Mutating a minibinder against Cmr5

Our target was the bacterial CRISPR type III-B/RAMP module-associated protein Cmr5.

Target sequence: MKNLDYFAAKSGQKILAALESMDKKELEKLINDILLVLHGNGVYACILYLYAREKKKTETAEKLAKEMLGSVRESLGIDFEDLNEKMNNPEDVLRVVNEKICNNTGSLFLVKDLWERTLVYARYGAKAKVKN

Starting binder: HLSPEERAARQDEAIRLSYELVSDFIDEIPFEEKEYDDDDDEEGMRAYAEALQKVMPVISVGVQLVRNA

Every structure and every effect on binding that follows was computed by a predictive model, and none was measured.

1. We began with two mutations in the binder, lysine 34 to isoleucine and methionine 56 to arginine, and the candidate was predicted to bind more tightly than the start. On helix 2, Met56 had rested against the target's Val37, whereas Arg56 hydrogen-bonded to the target's Asn41, as did the binder's Ser60. Loop position 34 made no lasting contact either way, so arginine seemed the likelier cause, though it was not tested alone. Both mutations were kept, and this became the reference, the design to beat and to build on.

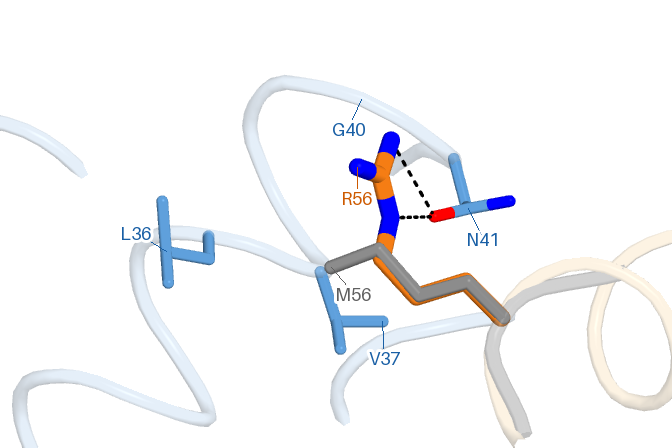
Methionine 56 to arginine, with the old side chain in gray, the new one in orange, and the target's Leu36, Val37, Gly40 and Asn41 in blue. Here and below, any dashes link polar atoms that lie close in one sampled model; the description keeps to bonds found in a majority of the models.

2. Next came serine 23 to aspartate, tyrosine 48 to phenylalanine and isoleucine 59 to leucine. This candidate was less likely to bind, by the model, and was dropped. Without its hydroxyl, residue 48 on helix 2 lost hydrogen bonds to the target's Asp33 and Arg53, while Leu59 traded the target's Ala45 for Leu48. Either change may have outweighed the new salt bridge from Asp23 to the target's Lys55.

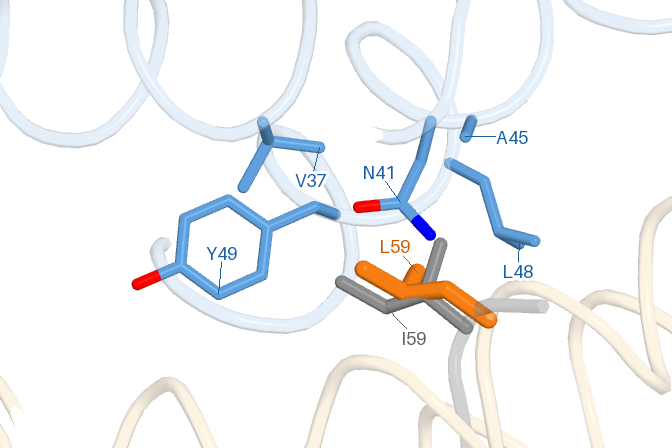
Isoleucine 59 to leucine, among the target's Val37, Asn41, Ala45, Leu48 and Tyr49.

3. With serine 23 to alanine, isoleucine 26 to proline and arginine 56 back to methionine, the binder was predicted to bind far more weakly. Ile26 had nestled among the target's Tyr49, Ala52 and Arg53. Proline held none of them and, lacking a backbone amide hydrogen, may have disturbed helix 1. The hydrogen bonds to the target's Asn41 also vanished, so the blame could not be assigned. The reference stood.

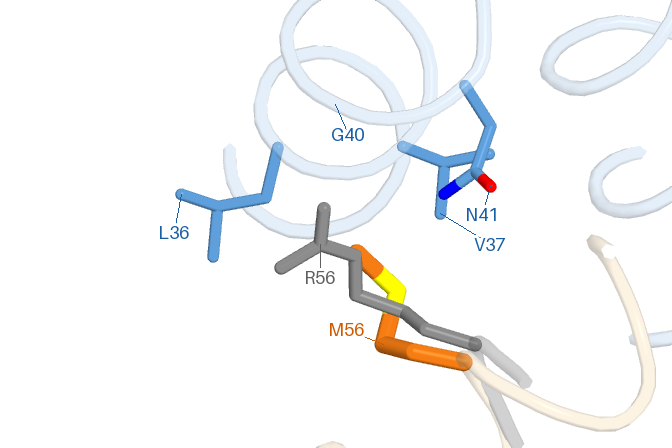
Arginine 56 to methionine, near the target's Val37 and Asn41.

4. Tyrosine 19 to isoleucine and isoleucine 26 to arginine left predicted binding about the same, and neither was kept. On helix 1, the smaller Ile19 still met the target's Tyr51, Ala52 and Pro90 but no longer reached Leu48 or Leu94. Arg26 formed a salt bridge with the target's Asp33, yet sat near its positive Arg53. Gains and losses may have cancelled.

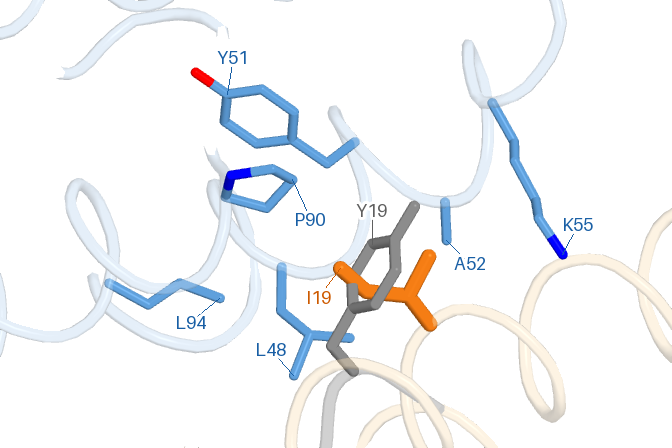
Tyrosine 19 to isoleucine, with the target's Leu48, Tyr51, Ala52, Pro90 and Leu94.

5. A candidate carrying aspartate 24 to asparagine, aspartate 37 to glutamate and serine 60 to alanine was about as likely to bind, by the model, so the reference stayed. Position 24 had no regular partner, and position 37 only grazed the target's Lys25. Ala60 gave up the hydrogen bond to the target's Asn41, which suggested that this bond mattered little.

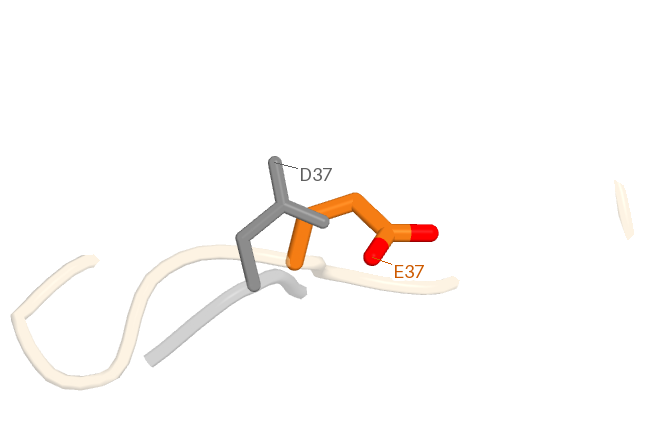
Aspartate 37 to glutamate, with no target residue near enough to be drawn.

6. Tyrosine 19 to lysine, aspartate 24 to serine and tyrosine 36 to histidine made binding much less likely, by the model, and were discarded. Lys19 brought a charge into a largely hydrophobic patch and lost the target's Leu48 and Leu94. Isoleucine had lost those too, so the charge was the more plausible problem. In the loop, His36 also let go of the target's Lys25 and Lys29, which may have added to the cost.

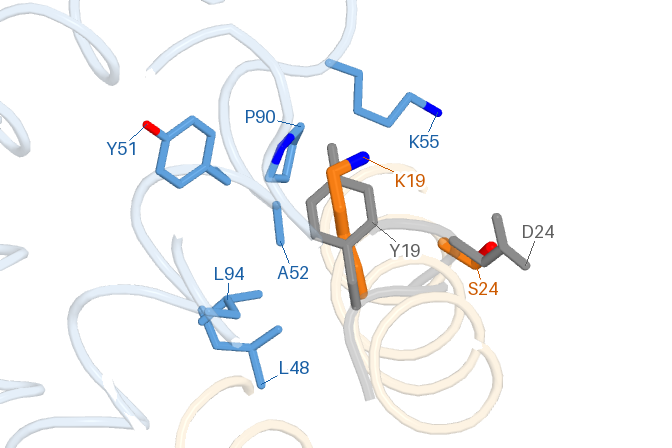
Tyrosine 19 to lysine and aspartate 24 to serine, with the target's Leu48, Tyr51, Ala52, Lys55, Pro90 and Leu94.

7. Then came phenylalanine 31 to tryptophan, glutamate 35 to glutamine and tyrosine 48 to tryptophan, predicted to bind about as tightly as the reference and not adopted. Trp48 still hydrogen-bonded to the target's Asp33 and lay against its Arg53, so another aromatic donor could apparently stand in for tyrosine. In the loop, residue 31 left the target's Arg53, and Gln35 gained a hydrogen bond to the target's Lys29.

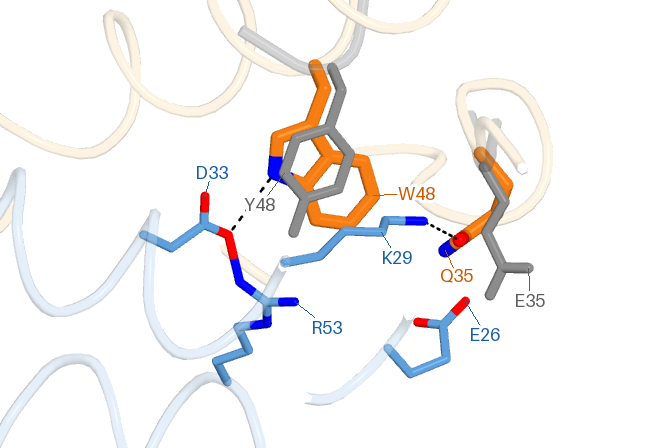
Tyrosine 48 to tryptophan and glutamate 35 to glutamine, with the target's Glu26, Lys29, Asp33 and Arg53.

8. Phenylalanine 31 to leucine and valine 63 to proline gave far weaker predicted binding and were set aside. Locally little looked amiss: Leu31 met the target's Lys29 and Tyr49, and Pro63 its Tyr44 and Ala45. Further along helix 2, however, Leu52 lost the target's Asp33 and Tyr49, and Tyr48 its hydrogen bond to the target's Arg53. A proline within that helix may have unsettled its fit.

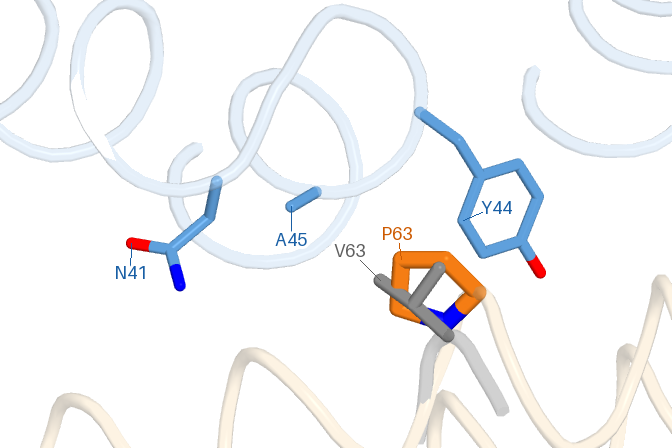
Valine 63 to proline, beside the target's Asn41, Tyr44 and Ala45.

9. After phenylalanine 31 to lysine and aspartate 39 to tyrosine, the binder was less likely to bind, by the model, and the reference held. Lys31 had no lasting contact where phenylalanine had leaned on the target's Arg53. Tyr39 touched the target's Lys29 in place of a salt bridge to its Lys25. Both mutations made the loop less negative, which perhaps suited these basic neighbours poorly.

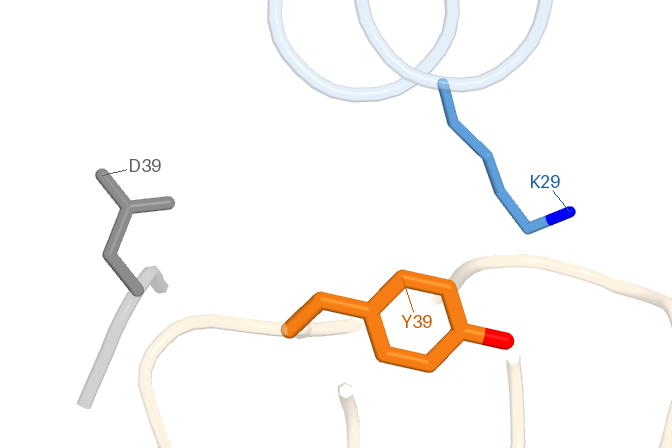
Aspartate 39 to tyrosine near the target's Lys29, with the old binder overlaid on the new pose.

10. Isoleucine 26 to valine, tyrosine 48 to phenylalanine and valine 66 to phenylalanine came together in a candidate predicted to bind much more weakly, which was dropped. The shorter Val26 missed the target's Arg53, Phe48 again lacked tyrosine's hydrogen bonds, and the bulkier Phe66 reached the target's Asn98 as well as Tyr44. The whole binder shifted, making the separate effects hard to untangle.

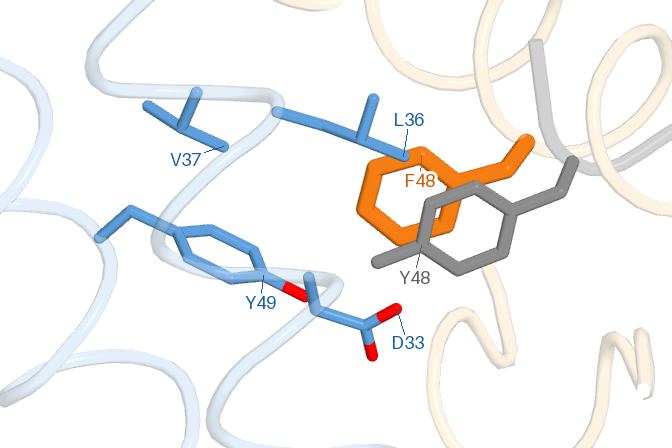
Tyrosine 48 to phenylalanine by the target's Asp33, Leu36, Val37 and Tyr49, with the old binder overlaid on the new pose.

11. With tyrosine 19 to lysine, isoleucine 26 to valine and leucine 52 to glutamate, binding was far less likely, by the model, and nothing was kept. Leu52 had covered the target's Asp33, Leu36 and Tyr49; glutamate retained only Asp33, setting acid against acid. Lys19 lost most of tyrosine's hydrophobic partners. Both new charges probably sat badly.

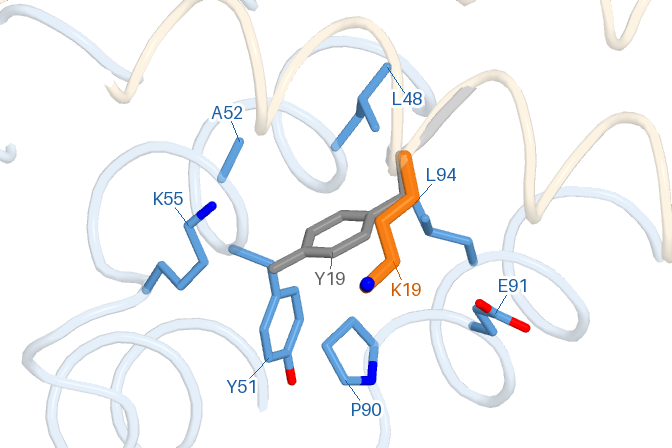
Tyrosine 19 to lysine, with the target's Leu48, Tyr51, Ala52, Pro90, Glu91 and Leu94.

12. The candidate with aspartate 24 to alanine and tyrosine 48 to glutamine was predicted to bind more weakly and went no further. Ala24 merely brushed the target's Lys55. Gln48 hydrogen-bonded to the target's Asp33 and Lys29 backbone but lost its Arg53. Hydrogen bonding without an aromatic ring seemed insufficient here.

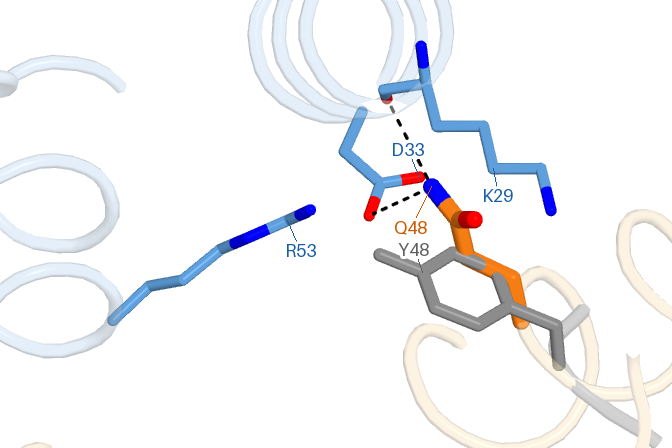
Tyrosine 48 to glutamine, with the target's Lys29, Asp33 and Arg53.

13. Arginine 16 to glutamate, leucine 52 to glutamate and valine 55 to phenylalanine yielded a candidate much less likely to bind, by the model, so the reference remained. Glu16 faced a like charge in the target's Glu91, Glu52 held only the target's Leu36, and Phe55 lost valine's contact with the target's Tyr49. Repulsion and poorer packing could both have contributed.

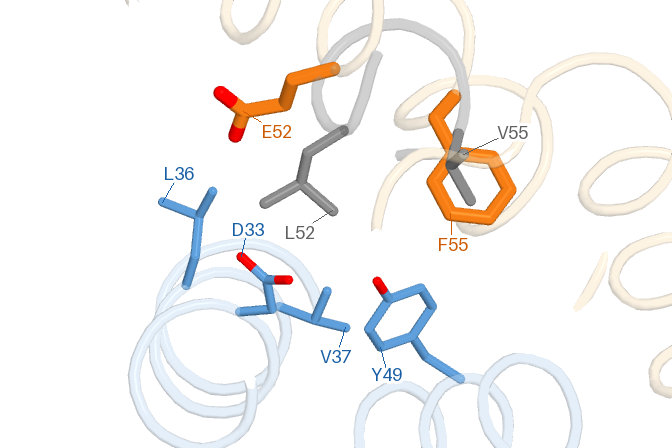
Leucine 52 to glutamate and valine 55 to phenylalanine, with the target's Asp33, Leu36, Val37 and Tyr49.

14. Aspartate 12 to lysine and arginine 56 to lysine made no real difference to predicted binding and were not carried forward. The salt bridge from position 12 to the target's Arg95 disappeared, apparently at little cost. The binder's Lys56 still reached the target's Asn41, through a backbone hydrogen bond, so either long basic residue seemed to serve.

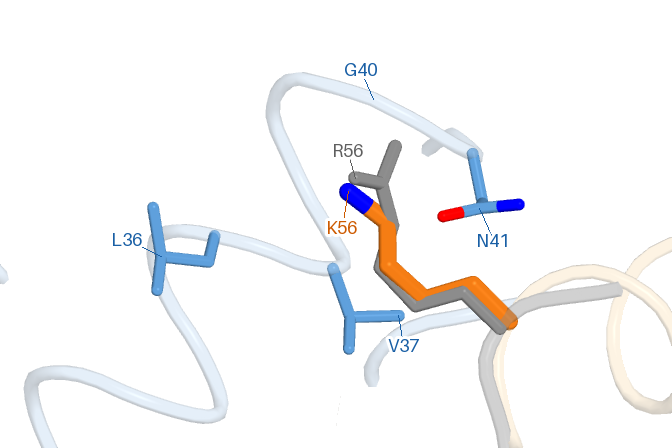
Arginine 56 to lysine, near the target's Leu36, Val37, Gly40 and Asn41.

15. Pairing tyrosine 19 to lysine with phenylalanine 31 to tryptophan produced a binder predicted to bind far more weakly, and it was discarded. Lys19 touched only the target's Ala52 and Pro90, and the binder's Ser18 lost its hydrogen bond to the target's Tyr44. Trp31 had no firm contact but had been tolerated in candidate 7, which pointed to lysine as the main cause.

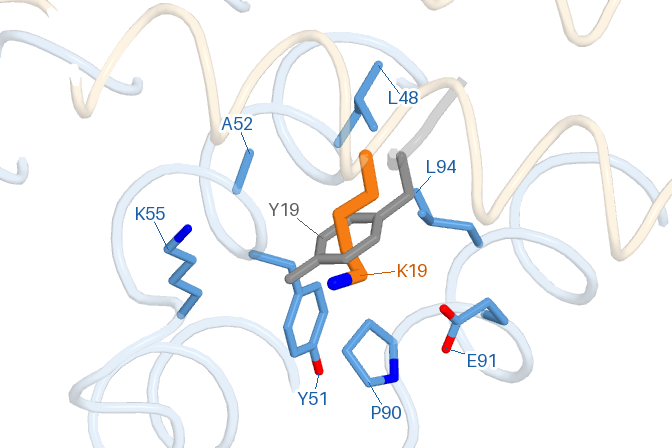
Tyrosine 19 to lysine, amid the target's Leu48, Tyr51, Ala52, Pro90 and Leu94.

16. Proline 30 to glycine, valine 55 to isoleucine and serine 60 to alanine made binding more likely, by the model, and this candidate became the reference. Ile55 lay against the target's Tyr49, as valine had, and Ala60 dropped the hydrogen bond to the target's Asn41. Tyr48 gained the target's Lys29, while Ile26 and Phe31 left the target's Arg53. These contacts did not clearly explain the gain. Isoleucine may have fitted more snugly, or Gly30, with no lasting contact itself, may have relaxed the loop.

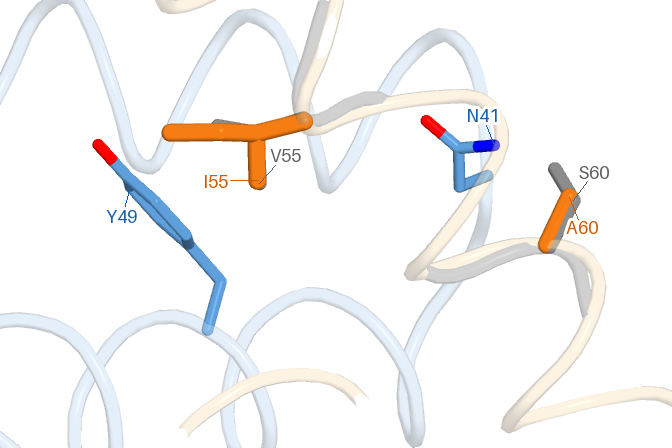
Valine 55 to isoleucine and serine 60 to alanine, with the target's Asn41 and Tyr49.

17. With aspartate 39 to glutamate and alanine 60 back to serine, the candidate was predicted to bind about as tightly as the new reference, which stayed. Ser60 regained its hydrogen bond to the target's Asn41, and Glu39 lost the salt bridge to the target's Lys25. Taken with candidate 5, this suggested that neither interaction counted for much.

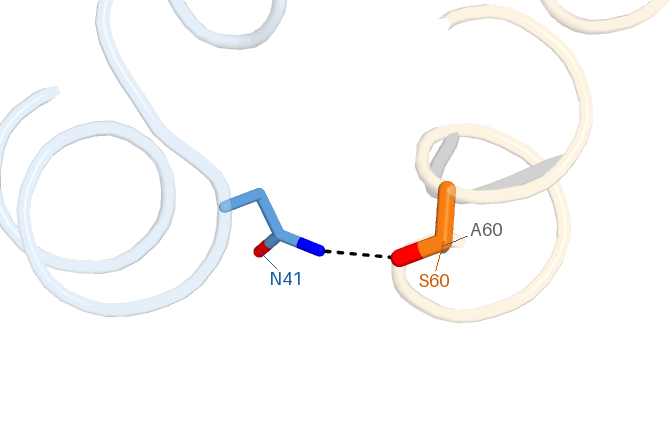
Alanine 60 to serine, beside the target's Asn41.

The best design overall was candidate 16, predicted to bind far more tightly than the start, with a confidently modelled interface. It carried Gly30, Ile34, Ile55, Arg56 and Ala60.

Final binder: HLSPEERAARQDEAIRLSYELVSDFIDEIGFEEIEYDDDDDEEGMRAYAEALQKIRPVIAVGVQLVRNA

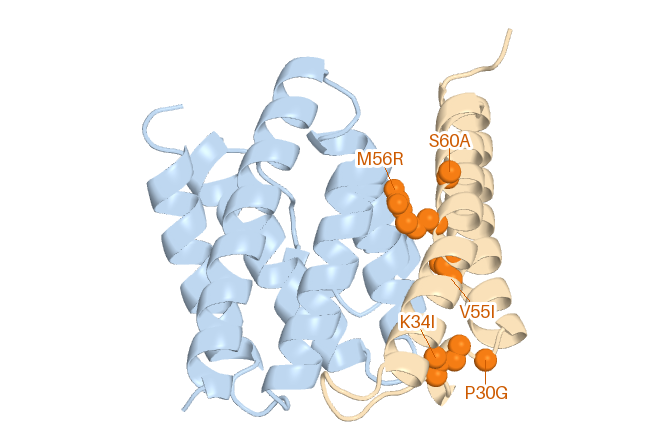
The whole final complex, with the target in pale blue, the binder in pale orange and the side chains that differ from the start as orange spheres.

So what did Cmr5 want from a binder? Mutations always came in groups, so these lessons were inferences. On helix 1, the predictions favored a hydrophobic residue at 19, tyrosine or isoleucine, against the target's Tyr51, Ala52 and Pro90, and isoleucine or the long arginine at 26, beside the target's Tyr49. On helix 2, they favored an aromatic hydrogen-bond donor at 48 for the target's Asp33, aliphatic side chains at 52, 55 and 59 around its Tyr49, and arginine or lysine at 56 by its Asn41. Polar contacts from binder positions 12, 39 and 60 appeared dispensable. The predictions went against designs with lysine at 19, glutamate at 52, phenylalanine or glutamine at 48, or proline at helical positions 26 and 63.